# Shaping a nanobody against an archaeal DUF424 protein

The target is a DUF424 family protein from a Euryarchaeota archaeon. Its site consists mostly of strands, with adjoining loops and part of a helix, and mixes hydrophobic with polar side chains.

Target sequence: MIIRIFKRGKEIVLAACDWDLLGKTLRSGEIKLHVSKKFYGEEPGDREALVAGLRSCTTANLVGERVVRIAVDAGFIDEGGIIVIEGVPHAQLFKMI

The binder is a 124-residue nanobody, whose framework carries the loops CDR1, CDR2 and CDR3.

Starting sequence: QVQLVESGGGLVQAGGSLRLSCAASRRVAFSYSMAWFRQAPGKEREFVAKIYPFGVMETYGDSVKGRFTISRDNAEYLVYLQMDSLKPEDTAVYYCAAASRGSFSTRAEAFDYWGQGTQVTVSS

Predicted complex (target, then binder):
Amino acid sequence: MIIRIFKRGKEIVLAACDWDLLGKTLRSGEIKLHVSKKFYGEEPGDREALVAGLRSCTTANLVGERVVRIAVDAGFIDEGGIIVIEGVPHAQLFKMI
Amino acid sequence: QVQLVESGGGLVQAGGSLRLSCAASRRVAFSYSMAWFRQAPGKEREFVAKIYPFGVMETYGDSVKGRFTISRDNAEYLVYLQMDSLKPEDTAVYYCAAASRGSFSTRAEAFDYWGQGTQVTVSS
Repeated sequence: MIIRIFKRGKEIVLAACDWDLLGKTLRSGEIKLHVSKKFYGEEPGDREALVAGLRSCTTANLVGERVVRIAVDAGFIDEGGIIVIEGVPHAQLFKMI
Repeated sequence: QVQLVESGGGLVQAGGSLRLSCAASRRVAFSYSMAWFRQAPGKEREFVAKIYPFGVMETYGDSVKGRFTISRDNAEYLVYLQMDSLKPEDTAVYYCAAASRGSFSTRAEAFDYWGQGTQVTVSS
């Protein structure tokens, strides 16, 4: 998994994707999703790092079956908050402040 | 307290191009979803395009697919709608809209803030 945590304005952003997706643009109908190295970074991480990032972030952008499944299993994302683009799940998380 | 101001509307011949701009009054524009809607006289408001927070994702209405491109300028806090291959059917008032929290909805009810609109007229 690729995991990046950074600040942008008031937000603490978690960007995470499955490794094999990094650098791709995914398309489904009229939707385009950019899995850019600039946003997601290139740093590898594990399940524990992802869950820790999900706890500390104010917002998250998650792309990939592994990343999204971990977030669902850890109770951060419900199934209704997932869309599928080229067979790849994508979820966004926004915490109440 | 987000204020949205559209610009770039005008009269253009069919087959031509036009670029609309939407300026947000606050830097929160990166963390907001931004969208364009349009309304022709006597018709319902129609979804045109949406760009998601941080510009990681965008989507388009069926009627503008392949002709219109939504983008953003992070340095200027601007959202653009590039409209190419314009048709008389694209004649409408174009509205910029913003939503403060993540939603995959393209329905007008999902958007909290609206601009006043800019007129686009495409002559045959």

Every structure and outcome here comes from computation, not measurement. Numbering is sequential along each chain, without an antibody scheme. Residues belong to the binder unless marked as the target's.

## Round 1

Problem: Describe how the variant with Val56 to Leu and Arg101 to Ile is predicted to bind compared with the running best, initially the starting design.

Solution: It is predicted to bind more weakly. In CDR2, Leu56 keeps valine's backbone hydrogen bond with target His34 and its packing against target Phe39, and also reaches target Asn61. In CDR3, Ile101 loses arginine's faint touch on target Phe94. These small changes do not explain the decline.

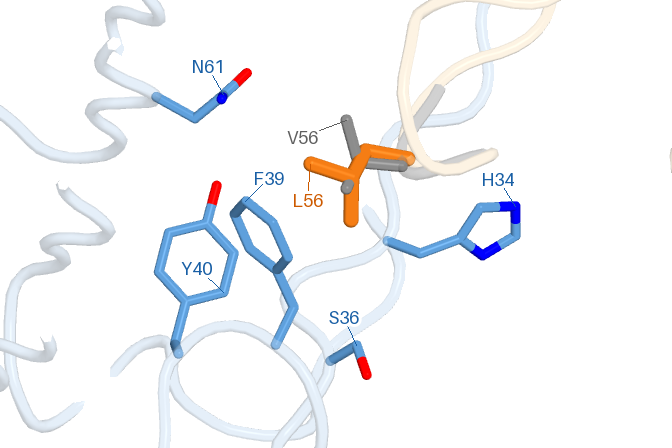
Val56 to Leu, with the old side chain gray, the new one orange, and target residues including His34, Phe39 and Asn61 blue. Throughout, dashed lines are the polar contacts of just the one model drawn; the discussion ignores those that don't recur across predictions.

## Round 2

Problem: Is predicted binding diminished by Tyr52 to Arg, Arg101 to Leu and Phe104 to Tyr?

Solution: Yes, predicted binding falls sharply. Previously, Phe104 in CDR3 rests against target Ile83, His90 and Gln92, while Tyr52 and Arg101 only graze the surface. The variant cannot be placed reliably, so no contact identifies the cause.

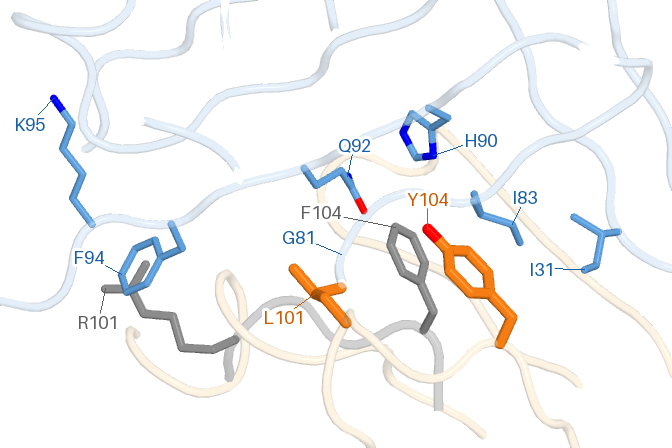
Phe104 to Tyr and Arg101 to Leu, with target Ile83, His90, Gln92 and Phe94.

## Round 3

Problem: Do Ser33 to Ala, Pro53 to Ala and Phe104 to Tyr make predicted binding tighter or looser?

Solution: Far tighter, by prediction, and this becomes the running best. Tyr104 keeps phenylalanine's packing and adds hydrogen bonds to the side chain of target His90 and the backbone of target His90 and Gln92. A hydroxyl-bearing ring plausibly suits this partly polar patch, though the mutation is not isolated. Position 33 stays out of steady contact, Ala53 eases off target Phe94, and Met57 leaves target His90.

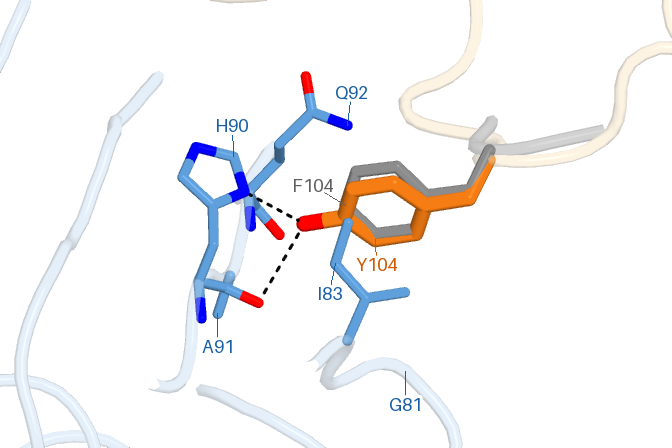
Phe104 to Tyr, with target Ile83, His90 and Gln92.

## Round 4

Problem: Would Ser31 to Asn, Ser100 to Lys, Gly102 to His and Tyr104 to Asn strengthen the modelled grip?

Solution: No, the modelled grip weakens. Asn104 retains only the packing against target Ile83, and Met57 trades target Ile31 and Ile83 for target Ile85. Asn31 moves from target Glu11 to target Thr59, Gln92 and Phe94, His102 hydrogen-bonds to target His90 and Gln92, and Lys100 finds no lasting partner. The new contacts apparently cannot replace those lost.

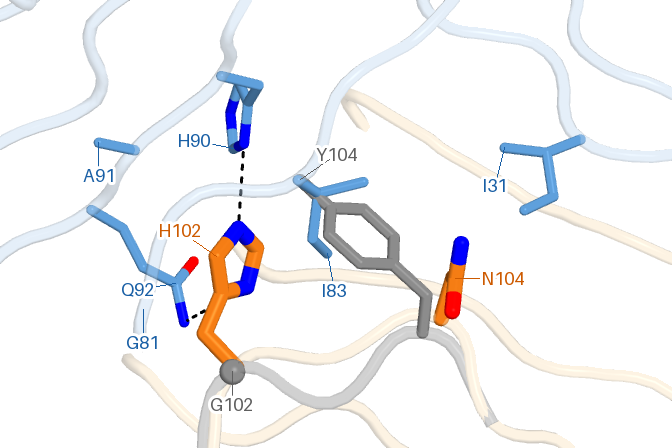
Tyr104 to Asn and Gly102 to His, with target Ile83, His90 and Gln92, the old binder overlaid on the new pose.

## Round 5

Problem: Do Phe30 to Gly and Met34 to Phe impair predicted binding?

Solution: No, predicted binding improves, and both CDR1 mutations are kept. Phe30's packing against target Arg8 gives way to a hydrogen bond from the Gly30 backbone to target Glu11. Ala29 now packs against target Glu11 and Ser31 against target Phe94, while Glu76 forms a salt bridge with target Arg8. Flexible glycine may let the loop settle closer. Position 34 has no steady contact either way, but could help indirectly.

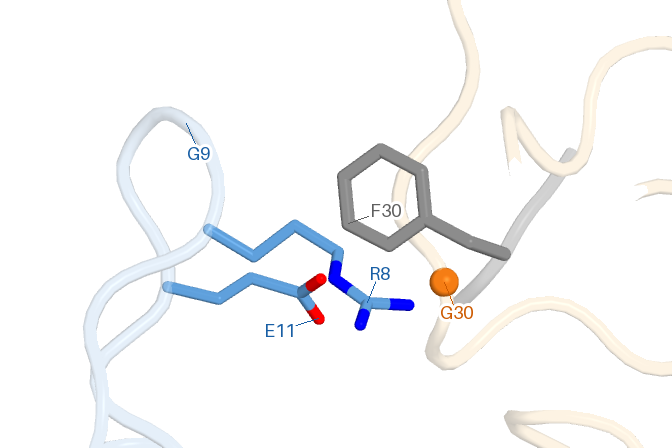
Phe30 to Gly, with target Arg8, Gly9 and Glu11.

## Round 6

Problem: Describe how the variant with Val56 to Tyr and Glu58 to Ser is expected to bind compared with the running best.

Solution: It is expected to bind far more weakly, and its placement is uncertain. Val56 and Glu58 pair their backbones with target His34 and Lys32, as neighbouring strands do. Bulky tyrosine may crowd that pairing, and serine may be too short to reproduce glutamate's side-chain contacts.

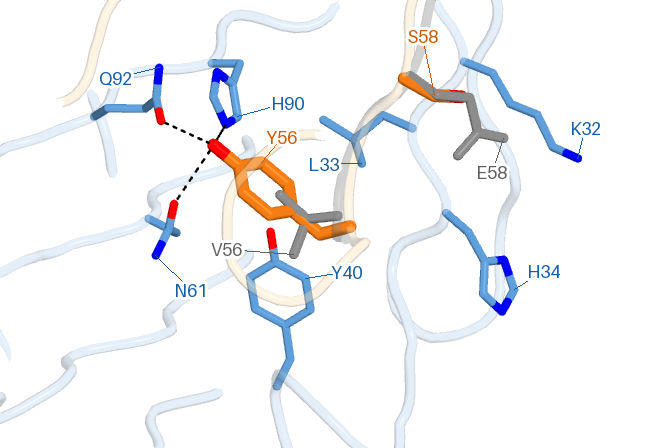
Val56 to Tyr and Glu58 to Ser, with target Lys32, Leu33 and His34.

## Round 7

Problem: Is predicted binding diminished by Ala29 to Ser, Ser103 to Gly and Ala110 to Ser?

Solution: No, it is predicted to stay about level, and the running best stands. Ser29 only brushes target Glu11, and Gly30 loses its bond there, while Tyr104 gains one to the backbone of target Ala91, perhaps compensating. Position 103 still grazes target Gln92, and position 110 stays off the interface.

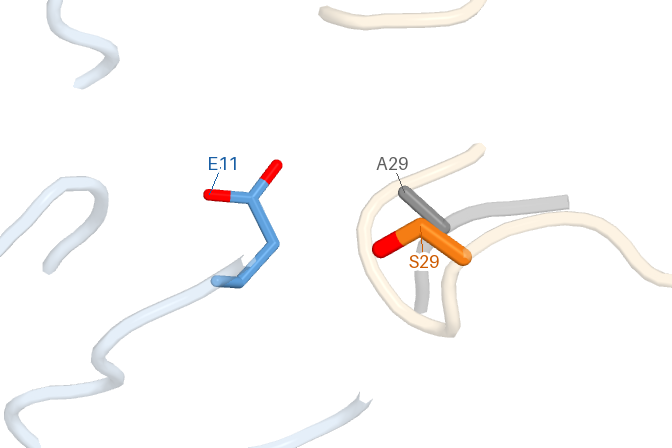
Ala29 to Ser, with target Glu11.

## Round 8

Problem: With Thr59 to Ser and Arg101 to Lys, is binding predicted to be tighter or looser?

Solution: Neither; the prediction is about the same, so the mutations are not kept. Ser59 gives up threonine's hydrogen bond to the backbone of target Glu30 and its packing against target Ile31. Lys101 loses arginine's contact with target Met96, and Glu58 stops packing against target Lys32. These contacts appear dispensable.

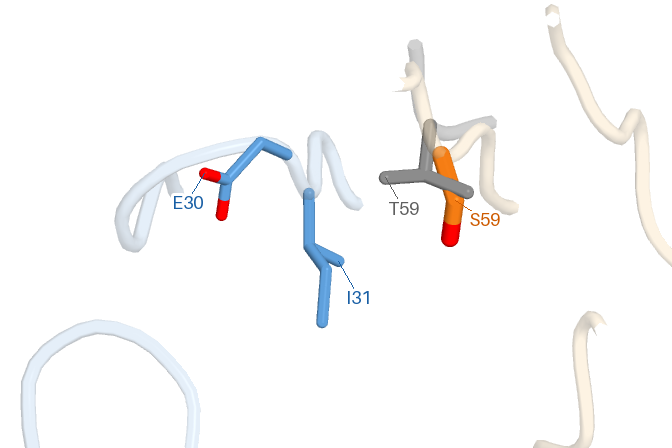
Binder Thr59 to Ser, with target Glu30 and Ile31.

## Round 9

Problem: Would Gly30 to Phe and Tyr104 to Phe strengthen the modelled grip?

Solution: No, restoring these starting residues greatly weakens the modelled grip. Phe104 preserves the packing but, without a hydroxyl, loses the hydrogen bonds to target His90. Phe30 returns from target Glu11 to target Arg8. The Glu76 salt bridge disappears, as does Tyr60's backbone bond with target Glu30. This supports Gly30 and Tyr104 jointly, without separating their contributions.

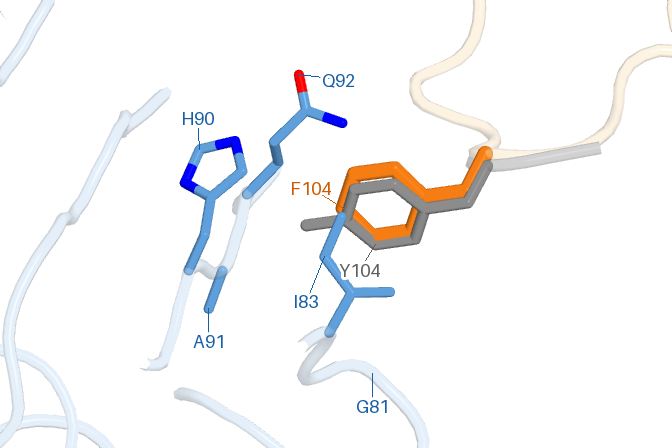
Tyr104 to Phe, with target Ile83, His90 and Gln92.

## Round 10

Problem: Do Ala29 to Thr, Ser31 to Glu and Ser103 to Trp impair predicted binding?

Solution: Yes, predicted binding is badly impaired. Target Glu11 loses its packing with position 29 and its hydrogen bonds with positions 30 and 31. Glu31 instead lies against it, probably an unfavorable meeting of acids. Trp103 gains packing against target Phe94 and Arg101 a salt bridge with target Glu11, but these do not suffice.

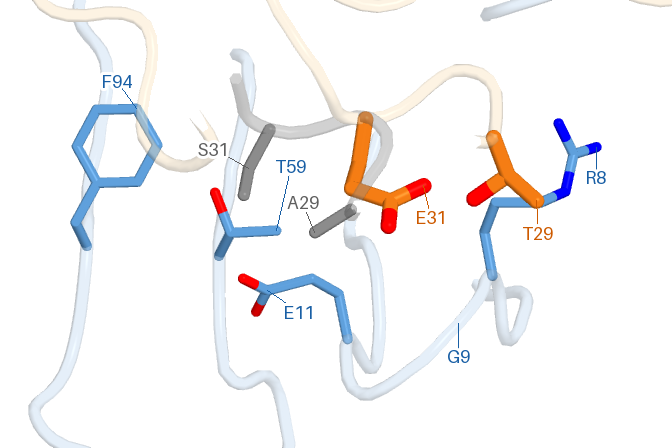
Ser31 to Glu and Ala29 to Thr, with target Arg8, Glu11 and Phe94.

## Round 11

Problem: Describe the predicted binding of the variant with Ser31 to Tyr and Gly102 to Tyr, relative to the running best.

Solution: It is predicted to bind much more weakly. Tyr31 touches target Glu11 and Phe94 but lacks serine's hydrogen bond. Tyr102 spreads over target Gln92, Leu93 and Phe94, where glycine hardly touches. Meanwhile Met57 loses target Ile83 and Tyr104 loses target Gln92, suggesting that the added rings displace established packing.

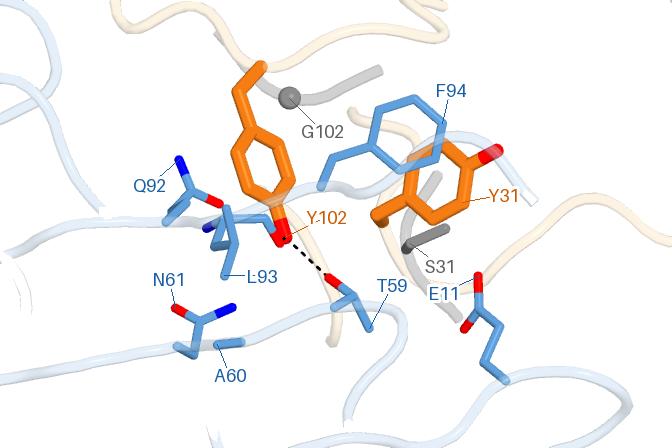
Ser31 to Tyr and Gly102 to Tyr, with target Glu11, Gln92, Leu93 and Phe94.

## Round 12

Problem: Is predicted binding diminished by Tyr52 to Arg, Phe54 to Gly and Tyr104 to Asp?

Solution: Yes, predicted binding drops steeply, and no dependable pose emerges. Glycine removes the CDR2 ring lying against target Arg8, Val13, Phe39 and Thr59, while aspartate substitutes a charge for the ring on target Ile83. Lost hydrophobic packing is a likely cause, although Arg52, also present in round 2, may contribute.

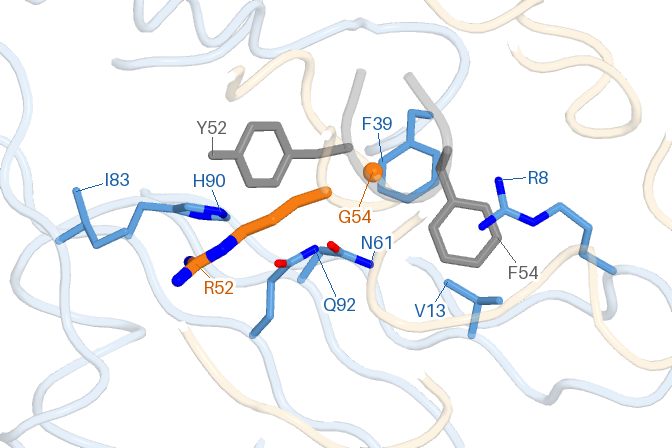
Phe54 to Gly and Tyr52 to Arg, with target Arg8, Val13, Phe39 and Gln92.

## Round 13

Problem: Do Ala53 to Trp, Gly55 to Asn and Val56 to Ser make computed binding tighter or looser?

Solution: Computed binding is far looser. Asn55 gains packing and hydrogen-bonds to target Asn61 and His90, but Ser56 loses valine's hold on target His34 and Phe39. Trp53, despite its size, merely grazes target Arg8, and CDR1 lets go of target Glu11. Extra bulk in CDR2 may shift the whole binder.

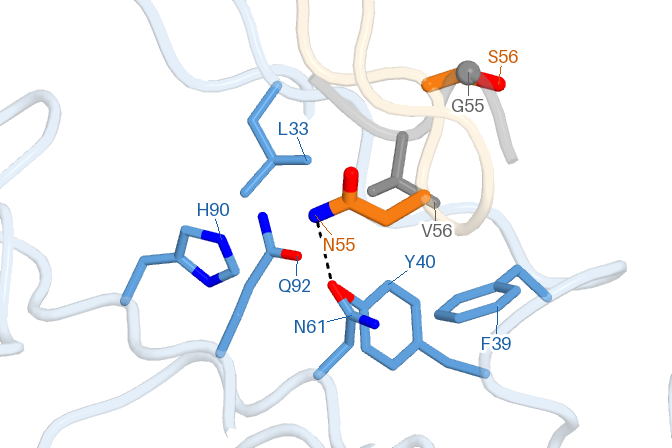
Gly55 to Asn and Val56 to Ser, with target Leu33, Phe39, Asn61 and His90, the old binder overlaid on the new pose.

## Round 14

Problem: Would Ser31 to Asn, Ala53 to Val, Glu58 to Thr and Arg101 to Asn strengthen the modelled grip?

Solution: No, the modelled grip is much weaker. Thr58 keeps the backbone bond with target Lys32 but loses glutamate's side-chain contacts with target Lys32 and His34, perhaps for lack of reach. Asn31 and Gly30 make no hydrogen bond to target Glu11, and Asn101 loses target Met96. Val53's closer packing against target Phe94 does not offset these scattered losses.

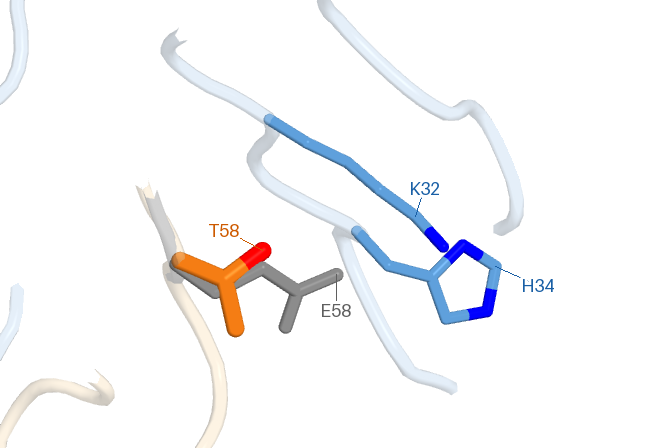
Glu58 to Thr, with target Lys32 and His34.

## Round 15

Problem: Do Ser31 to Thr, Tyr52 to Met, Glu58 to Leu and Ser103 to Ala impair predicted binding?

Solution: Yes, the predicted loss is large. Leu58 preserves the backbone pairing, but its hydrocarbon side chain cannot hydrogen-bond to target His34. Thr31 packs against target Glu11 without serine's hydrogen bond, and Ala29 and Gly30 lose their contacts there, so even an added methyl may crowd this loop. Positions 52 and 103 have little contact before or after.

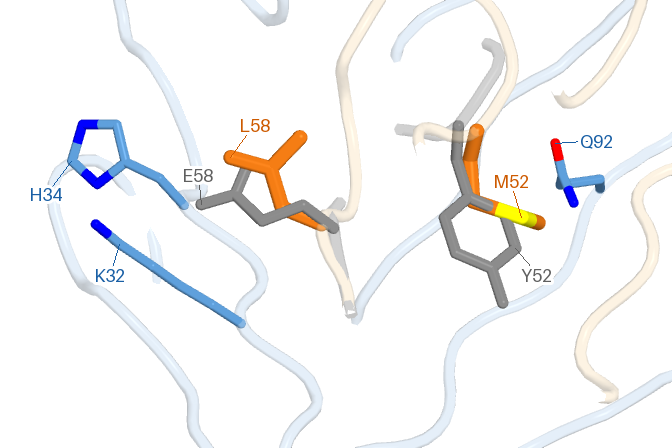
Glu58 to Leu and Tyr52 to Met, with target Lys32, His34 and Gln92.

## Round 16

Problem: Describe how the variant with Glu58 to His and Ser103 to Asp is expected to bind compared with the running best.

Solution: It is expected to bind more weakly. His58 keeps the contacts with target Lys32 but loses target His34, again suggesting that glutamate suits that partner. Asp103, like serine, only skims target Gln92. Lys65 gains a salt bridge with target Glu30, while Tyr60's backbone bond and Glu76's salt bridge disappear.

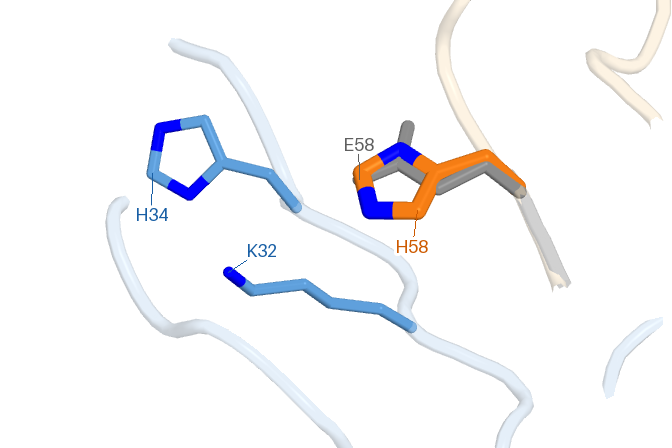
Glu58 to His, with target Lys32 and His34.

## Round 17

Problem: Is predicted binding diminished by Thr59 to Pro and Tyr104 to Arg?

Solution: Yes, it is predicted to be greatly diminished, with no trustworthy pose. Thr59's own contacts look dispensable in round 8, but proline could distort the backbone pairing on either side. Arginine, charged and flexible, probably cannot copy tyrosine's fit against target Ile83 and His90. Either could be responsible.

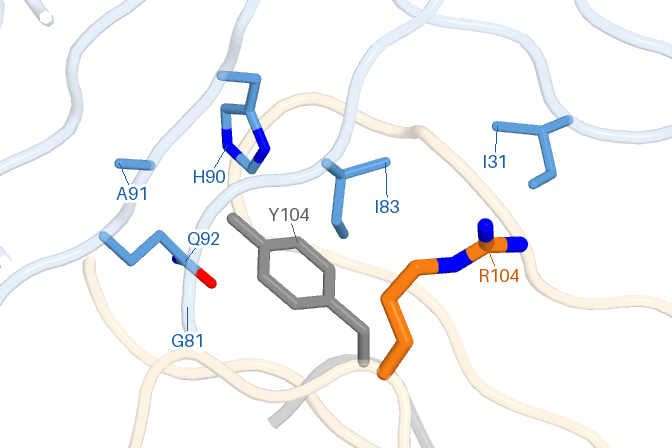
Tyr104 to Arg, with target Ile83, His90 and Gln92.

## Round 18

Problem: With Tyr52 to His, Ala99 to Val, Ser100 to Pro and Ser103 to Gly, is binding predicted to be tighter or looser?

Solution: Tighter, by prediction, and all four mutations are kept. His52 loses tyrosine's light touch on target Gln92, Gly103 still grazes it, and positions 99 and 100 remain without steady contact. Elsewhere, Met57 gains packing against target His90 and Arg101 against target Phe94, while binder Thr59's contacts and Glu58's packing against target Lys32 lapse. The contacts do not clearly explain the gain; proline and glycine may favor a useful CDR3 shape.

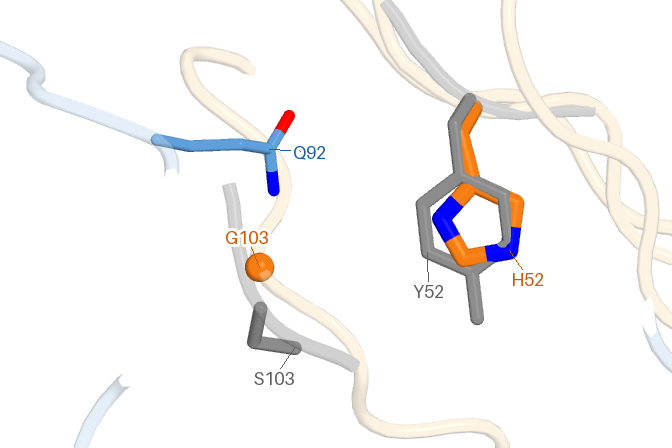
Ser103 to Gly and Tyr52 to His, with target Gln92.

## What this target wants

The overall best combines the mutations of rounds 3, 5 and 18. It has a confidently modelled interface and is predicted to bind far better than the start.

Final sequence: QVQLVESGGGLVQAGGSLRLSCAASRRVAGSYAFAWFRQAPGKEREFVAKIHAFGVMETYGDSVKGRFTISRDNAEYLVYLQMDSLKPEDTAVYYCAAVPRGGYSTRAEAFDYWGQGTQVTVSS

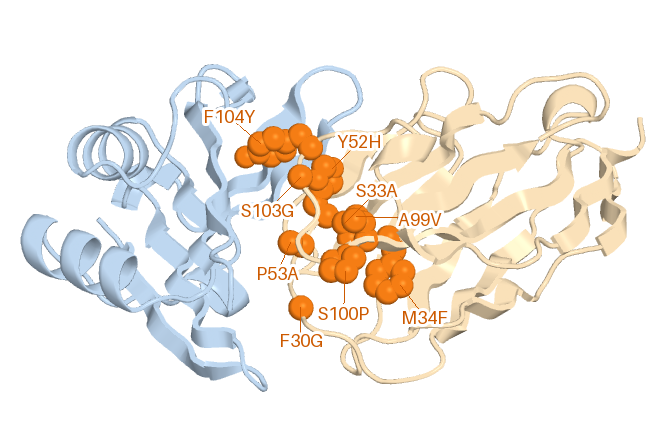
The final complex, with the target pale blue, the binder pale orange, and side chains that differ from the start as orange spheres.

The predictions favor a binder whose backbone at Val56, Glu58 and Tyr60 pairs with target His34, Lys32 and Glu30. Compact valine suits position 56, and glutamate at 58 adds a hydrogen bond to target His34. Hydrophobic side chains lie alongside: Phe54 against target Val13 and Phe39, and Met57 against target Ile31, Leu33 and Ile83.

They also favor tyrosine at 104, which both packs against and hydrogen-bonds to target His90, and small residues around target Glu11, namely Ala29, Gly30 and Ser31.

Every round combines mutations, so individual preferences remain inferences. Within that limit, the predictions disfavor larger or acidic residues at 31, added bulk at 53, 56 or 102, arginine at 52, proline at 59, replacing Glu58, and removing the rings at 54 or 104. New contacts seldom help when they cost the backbone pairing or the hydrogen bonds to target Glu11 and His90.